# Designing a minibinder against a Strongyloidea carboxypeptidase

Target, a carboxypeptidase from Strongyloidea: MILRAITVWLSLCLLKSIEAAPEWERIQSLPNLDEPMRSKQYSGYLNISPVKQLFYWYVESENDPAKDPVVLWLNGGPGCSSLEGLFIEMGPYRVNNFGKSVSRNPWTWNRFANIIYLDAPAGVGFSVRLDKNYNYTDPEVASDNHAAIKFWFERFPERQKNDFYVAGESYGGTYVPTLSALLLNDKDVTNFKV

Starting minibinder: MRDIYSRRRLIAILILLAFLAQLFKQYKKNGNPEDRKLAKQAIGNELIRLIDRKDDDDDDDEEYKEFIREVIKFLIELLKDF

Co-folded model of the target and the binder:
């Protein structure tokens, strides 16, 4: 009786401490979307330093999140929000009606991929730079994005089993290779694919 | 390259900011209060950049300028009681 009670108590404690996906960051609905979302979505902040808070938006694959690749998307610019990729370009729901509603995008990339949209560097889009120092070098941006993705995989540890790719457009032509170089040299990141 | 937005990108950014402000105000209102504070700061910062931006001088399209003012006005309303 006492051993079973302790086992139940330990199991309940472990359940609370093992919330793999951060449910408080879960996005349950979007403005004027009349149907259930077709896959889970999450958004929040990655605290990569005392002054740099990078905003992410994660959409699970609509097919098989556990097996499909994870893709980090970077719009570039420089200075462009990657949420443009999500809500205006290739994401599952396109913003319309002057920001008041969304509609389904049947050509969404997340039909067969899990996708992380990252606002980078800090101060771009929803990402925040508390000291307001927006003078960046390309190596600094790569280092910040490298830290952000490592924190992201800590928050979503179940996705460390998936193949991981980095992709982008425009100035992402610099962000992607510079970040990729850091990822290739990081022994703690074992799922990155070129 | 600083933030020289084409007309299409400016419209897209403003619409996206209005959408995300609405999301945080209505659909994530019970989420992490620190994230709401950061989101408000980010929206405010981007709005200040847009207000300080000089209009394209060869743009005499009053319909476009009126649209930009209306979206900014909507954003300011969303930030009240945010």
């Amino acid at each position: 009786m006492i051993l079973r009670a302790i086992t139940v108590w330990l199991s309940l404690c472990l359940l609370k401490s093992i919330e793999a996906a951060p449910e408080w960051e879960r996005i349950q609905s979007l403005p004027n979307l009349d149907e259930p979302m077709r896959s889970k979505q999450y958004s929040g902040y990655l605290n990569i330093s005392p002054v740099k808070q990078l905003f992410y938006w994660y959409v699970e694959s609509e097919n098989d999140p556990a097996k499909d690749p994870v893709v980090l998307w970077l719009n570039g610019g420089p200075g462009c929000s990657s949420l443009e990729g999500l809500f205006i370009e290739m994401g599952p729901y396109r913003v319309n009606n002057f920001g008041k509603s969304v509609s389904r995008n049947p050509w969404t990339w997340n039909r067969f991929a899990n996708i992380i949209y990252l606002d980078a560097p800090a101060g771009v889009g929803f990402s925040v730079r508390l000291d307001k120092n927006y003078n960046y070098t390309d190596p600094e941006v790569a280092s910040d994005n490298h830290a952000a993705i490592k924190f992201w995989f800590e928050r979503f540890p179940e996705r460390q089993k998936n193949d991981f790719y980095v992709a982008g457009e425009s100035y992402g032509g610099t962000y992607v290779p510079t970040l990729s170089a850091l990822l290739l040299n990081d022994k703690d990141v074992t799922n990155f694919k070129v | 390259m600083r933030d020289i937005y084409s007309r299409r990108r400016l419209i897209a950014i403003l619409i996206l900011l209005a959408f995300l402000a609405q999301l945080f105000k209505q659909y994530k209102k019970n989420g992490n209060p620190e994230d709401r504070k950061l989101a408000k700061q980010a929206i405010g910062n981007e709005l200040i950049r847009l207000i300080d931006r000089k209009d394209d001088d060869d743009d005499d399209d009053e319909e476009y300028k009126e649209f930009i003012r209306e979206v900014i006005k909507f954003l300011i309303e969303l930030l009240k009681d945010f």

All structures and effects on binding here are a model's predictions, plausible estimates rather than measurements.

## Helix 1, helix 2 and the connecting loop

The starting design is the first template, and its mutation p.Phe19His gives a variant that ranks far lower. Phe19, in the binder's helix 1, nestles among the target's Leu30, Pro31, Phe87, Val95, Gly99 and Val102. With histidine, the model cannot place the binder reliably, probably because a smaller, polar ring suits this hydrophobic pocket poorly. The template keeps Phe19.

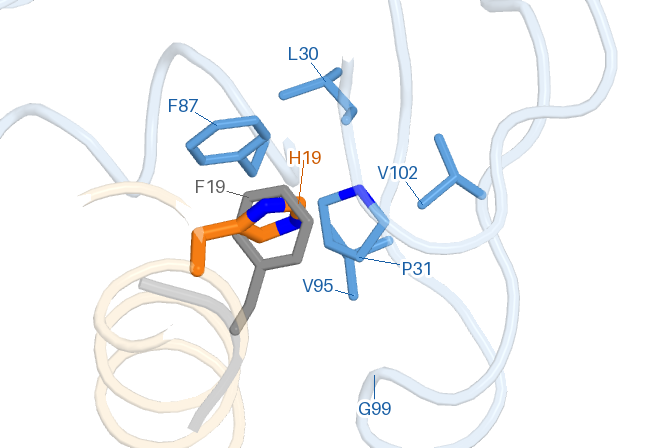
Close-up of p.Phe19His, with the old side chain in gray, the new one in orange and the target's Leu30, Pro31, Phe87, Val95, Gly99 and Val102 in blue. The close-ups each come from a single predicted structure, whose polar contacts are dashed; the text follows the consensus of the predictions, so the two can differ.

Combining p.Gln22Phe and p.Ala42Ser is predicted to weaken binding greatly. In the template, Gln22 of helix 1 rests on the target's Pro31, and Ala42 of helix 2 on its Phe126. The variant has no dependable binding geometry and is dropped. Either added bulk or a hydroxyl against an aromatic ring could be responsible.

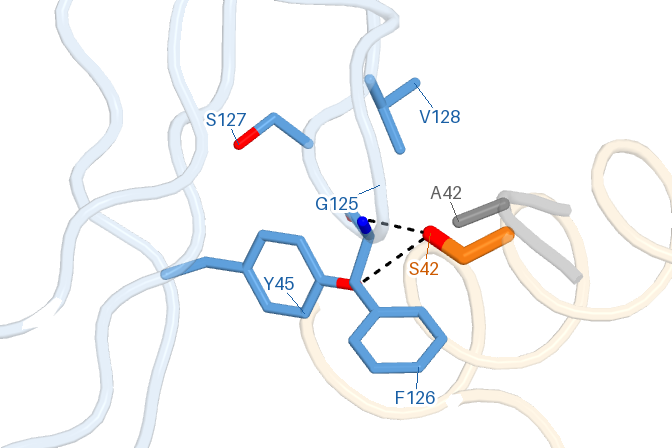
p.Ala42Ser beside the target's Tyr45, Gly125, Phe126, Ser127 and Val128.

With p.Asn32Leu and p.Asn45Tyr, predicted affinity decreases. The binder's loop residue 32 touches the target's Trp24 either way. In helix 2, tyrosine trades a hydrogen bond to the target's Lys132 for packing against its Tyr134. That may be a poor exchange, though the mutations are not separated, and neither is kept.

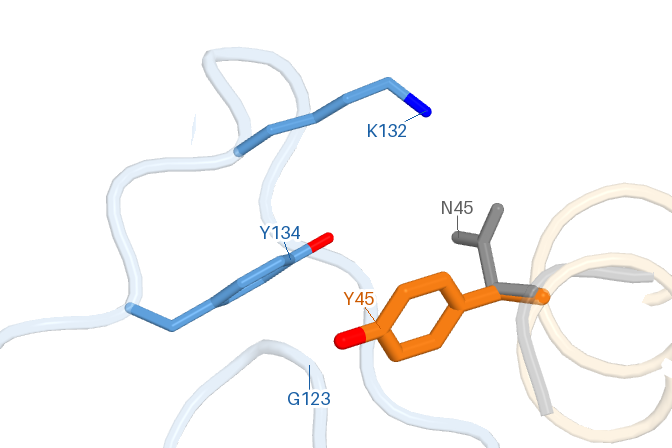
p.Asn45Tyr with the target's Gly123, Lys132 and Tyr134.

## Around the target's Phe98 and Ile88

The helix 3 mutation p.Phe67Tyr leaves the ranking essentially unchanged. Both rings lie against the target's Phe98, so the added hydroxyl seems tolerated without being useful. The template stays as it is.

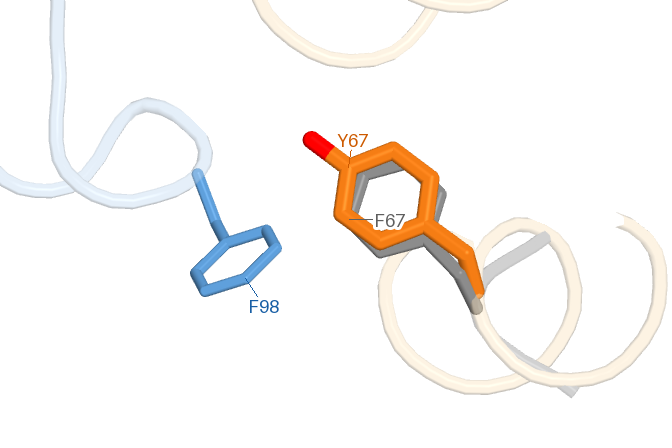
p.Phe67Tyr next to the target's Phe98.

A variant with p.Ile15Val, in helix 1, is predicted to bind about as well as the template. The shorter side chain still reaches the target's Phe98, and the binder's Lys28 gains a hydrogen bond to the backbone of the target's Glu25. With no net benefit, Ile15 is retained.

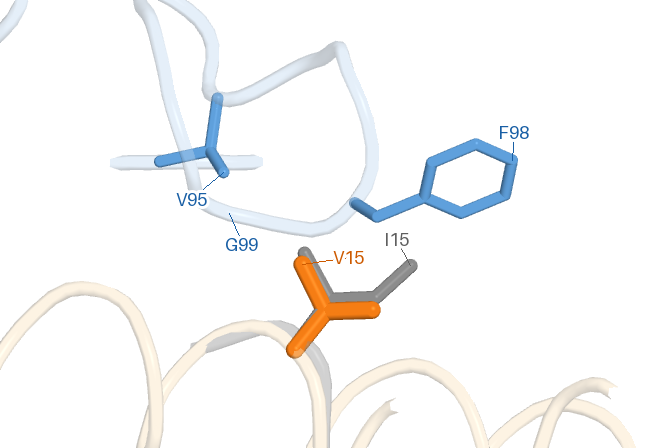
p.Ile15Val near the target's Val95, Phe98 and Gly99.

The pair p.Ala12Lys and p.Leu78Ile is superior by the score and makes the new template. Ala12 in helix 1 only grazes the target's Ile88, whereas lysine packs against it, presumably through the hydrocarbon part of its long side chain. Position 78 in helix 3 has no lasting target contact before or after, and the binder's Asn32 leaves the target's Trp24. Lys12 is the likelier contributor, but it is not tested alone.

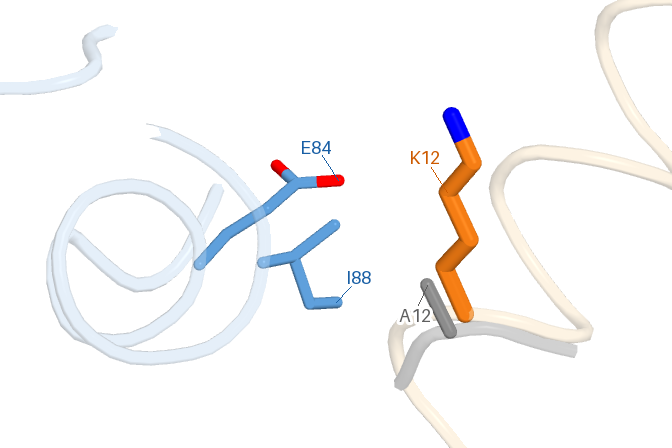
p.Ala12Lys with the target's Glu84 and Ile88.

## The target's Ser43 and the surface around Phe126

Together, p.Lys28Met and p.Ile43Thr rank lower and are discarded. The binder's Lys28 hydrogen-bonds to both the side chain and the backbone of the target's Ser43, while methionine, lacking a donor group, makes no stable contact. In helix 2, threonine only brushes the target's Phe126, where isoleucine packs, and the binder's Ala39 also loses that ring. Both the polar and the hydrophobic losses may matter.

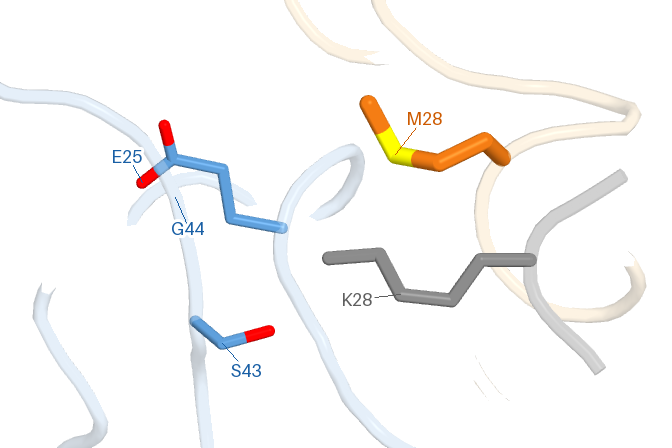
p.Lys28Met near the target's Glu25, Ser43 and Gly44.

The variant carrying p.Leu20Val and p.Lys28Ser is predicted to bind more weakly. Leu20 in helix 1 contacts the target's Trp57, Leu83, Phe87 and Phe126; valine no longer reaches Leu83. Serine appears too short to replace the hydrogen bonds of Lys28. The binder shifts, gaining contacts through its Arg9 and Leu16 but losing the backbone hydrogen bond from its Ala39 to the target's Tyr45. The template is unchanged.

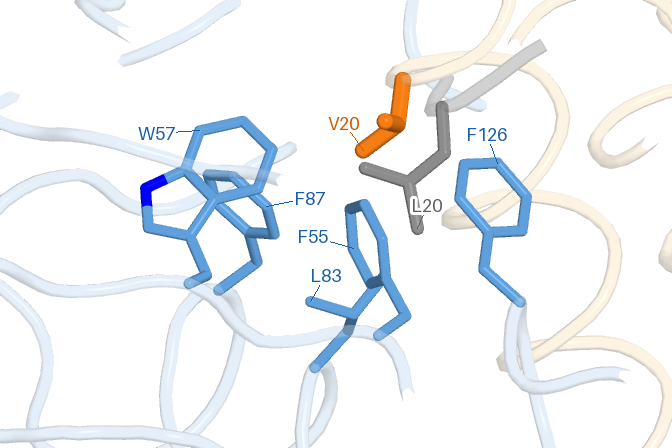
p.Leu20Val among the target's Phe55, Trp57, Leu83, Phe87 and Phe126.

On its own, p.Leu20Met increases predicted affinity and is carried forward. Methionine keeps the target's Trp57, Leu83 and Phe126, and exchanges Phe87 for Phe55. Elsewhere, the binder's Ile15, Leu16 and Phe74 pick up the target's Val95, Ile88 and Lys100, respectively. A longer, flexible hydrophobic chain probably fits this aromatic surface better and lets its neighbours settle.

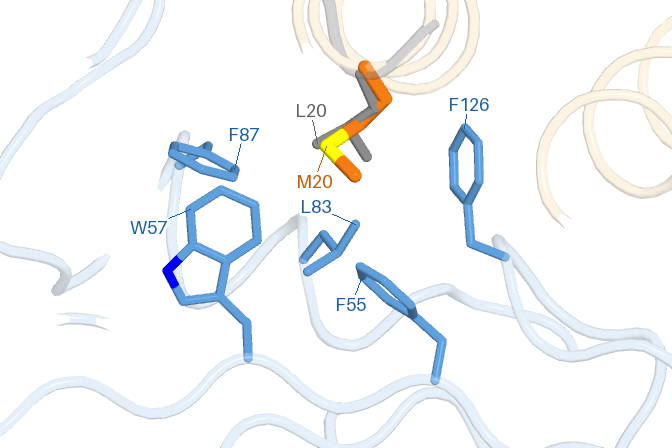
p.Leu20Met among the target's Phe55, Trp57, Leu83, Phe87 and Phe126.

## Along helix 1 and its flanking contacts

With p.Leu16Ala and p.Phe19Met, the variant is far inferior by the score and is set aside. The template's Leu16 lies against the target's Leu83, Glu84, Phe87 and Ile88, next to the pocket holding the binder's Phe19. The model finds no trustworthy placement for the variant. Both new residues are nonpolar, which suggests that size and shape matter here too.

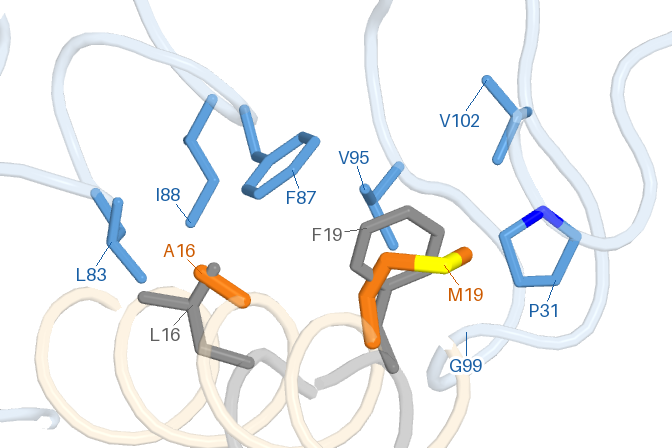
p.Leu16Ala and p.Phe19Met with the target's Pro31, Leu83, Phe87, Ile88, Val95, Gly99 and Val102.

Introducing p.Tyr27Arg and p.Phe74Glu gives tighter predicted binding, and both enter the template. Tyr27 rests on the target's Ser29, Leu30 and Pro31. Arginine instead packs on the target's Ile27 and hydrogen-bonds to the backbone of its Trp24 and Arg26, a natural role for a long side chain rich in donors. Glu74 in helix 3 gives up the contact with the target's Lys100. The binder's Ile11 and Gln26 gain the target's Phe98 and Pro31, while its Lys28 loses the target's Ile27 and the backbone bond to Ser43. The new hydrogen bonds plausibly help, but neither mutation is isolated.

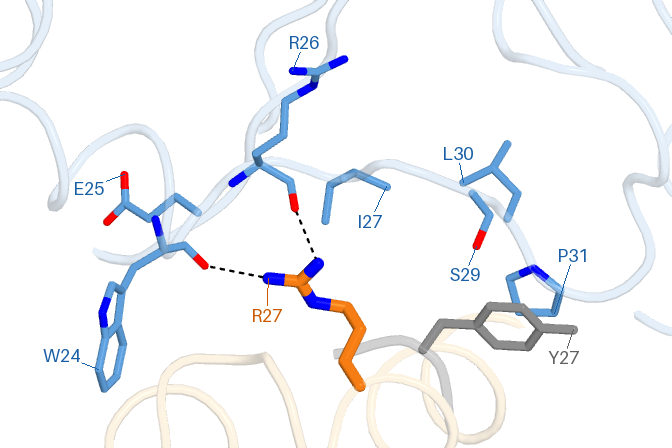
p.Tyr27Arg along the target's loop and helix residues Trp24, Glu25, Arg26, Ile27, Ser29, Leu30 and Pro31.

The combination of p.Phe19Leu and p.Leu38Tyr ranks much lower and is not adopted. Of the target's pocket residues, Leu19 touches only Pro31 and Phe87, and the binder's Gln22 loses its hydrogen bonds to the target's Asn32 and Gly99 backbone. In helix 2, Tyr38 keeps the target's Tyr45, Gln53 and Val128 and adds Leu130. An underfilled pocket is therefore the more likely cause.

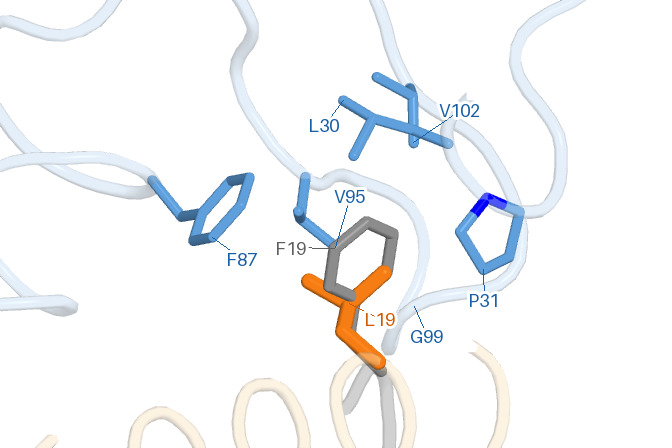
p.Phe19Leu with the target's Leu30, Pro31, Phe87, Val95, Gly99 and Val102.

Predicted affinity falls sharply with p.Phe19Ala and p.Leu38Thr. Ala19 reaches only the target's Val95, and the same Gln22 hydrogen bonds disappear. Thr38 preserves the packing of leucine and adds a hydrogen bond to the target's Gln53, while the binder's Glu74 forms a salt bridge with the target's Lys100. These gains apparently cannot offset the missing ring, and the template stands.

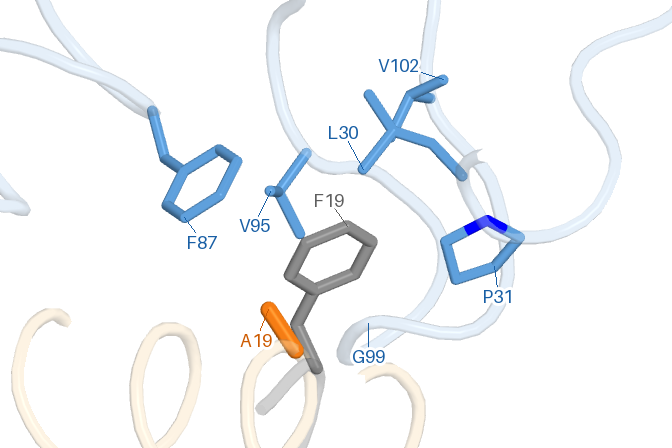
p.Phe19Ala with the target's Leu30, Pro31, Phe87, Val95, Gly99 and Val102.

A variant with p.Leu23Phe and p.Arg49Lys ranks level with the template and does not replace it. Phe23 keeps the target's Pro31 and Trp57 and adds its Ile27, which the binder's Arg27 loses. Lys49 in helix 2 preserves the hydrogen bond to the backbone of the target's Gly123, and the binder's Glu46 gains contact with the target's Gly125. These conservative changes seem mostly to redistribute contacts.

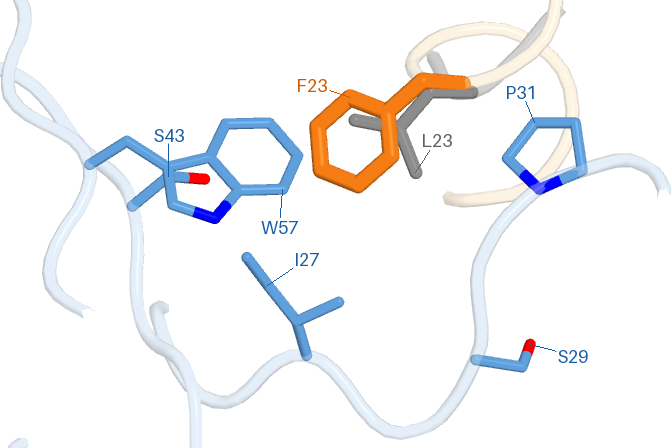
p.Leu23Phe near the target's Ile27, Ser29, Pro31, Ser43 and Trp57.

The pair p.Leu16Arg and p.Arg27Val is predicted to bind far worse and is not kept. Arg16 touches the target's Ser81 and Leu83 but leaves Glu84, Phe87 and Ile88. Val27 rests on the target's Ser29 and Leu30 and cannot make arginine's hydrogen bonds; those of the binder's Gln22 also vanish. A charge at a mostly hydrophobic site and the lost polar contacts may both contribute.

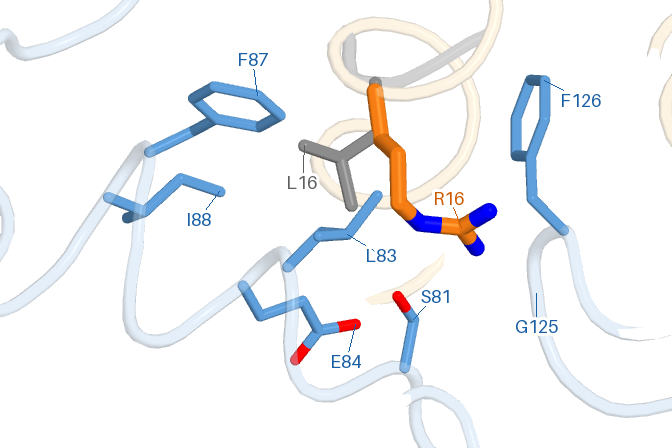
p.Leu16Arg with the target's Ser81, Leu83, Glu84, Phe87, Ile88, Gly125 and Phe126.

## The whole interface

The best design carries p.Ala12Lys, p.Leu20Met, p.Tyr27Arg, p.Phe74Glu and p.Leu78Ile. It ranks far higher than the start, and its interface is predicted with confidence.

Final minibinder: MRDIYSRRRLIKILILLAFMAQLFKQRKKNGNPEDRKLAKQAIGNELIRLIDRKDDDDDDDEEYKEFIREVIKELIEILKDF

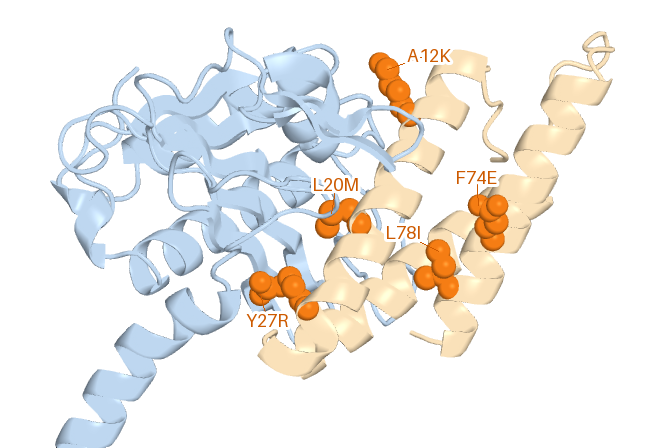
The final complex, with the target in pale blue, the binder in pale orange and side chains that differ from the start as orange spheres.

The predictions favor a hydrophobic face on helix 1. The binder's Phe19 fills the target's pocket around Phe87 and Val95, and every variant replacing it ranks far lower. Beside it, the model favors leucine at position 16 and methionine at 20, the latter against the target's Phe55, Trp57 and Phe126. Helix 2 covers Phe126 too, with nonpolar Ala42 and Ile43.

Around this core, the favored designs have long side chains: Lys12 against the target's Ile88, and Arg27 and Gln22 hydrogen-bonding to its backbone, although each is judged only alongside other changes. Conservative swaps at binder positions 15, 23, 49 and 67 appear neutral. The predictions argue against shrinking the core side chains, making them polar or charged, and giving up hydrogen bonds at the rim for nonpolar contact alone.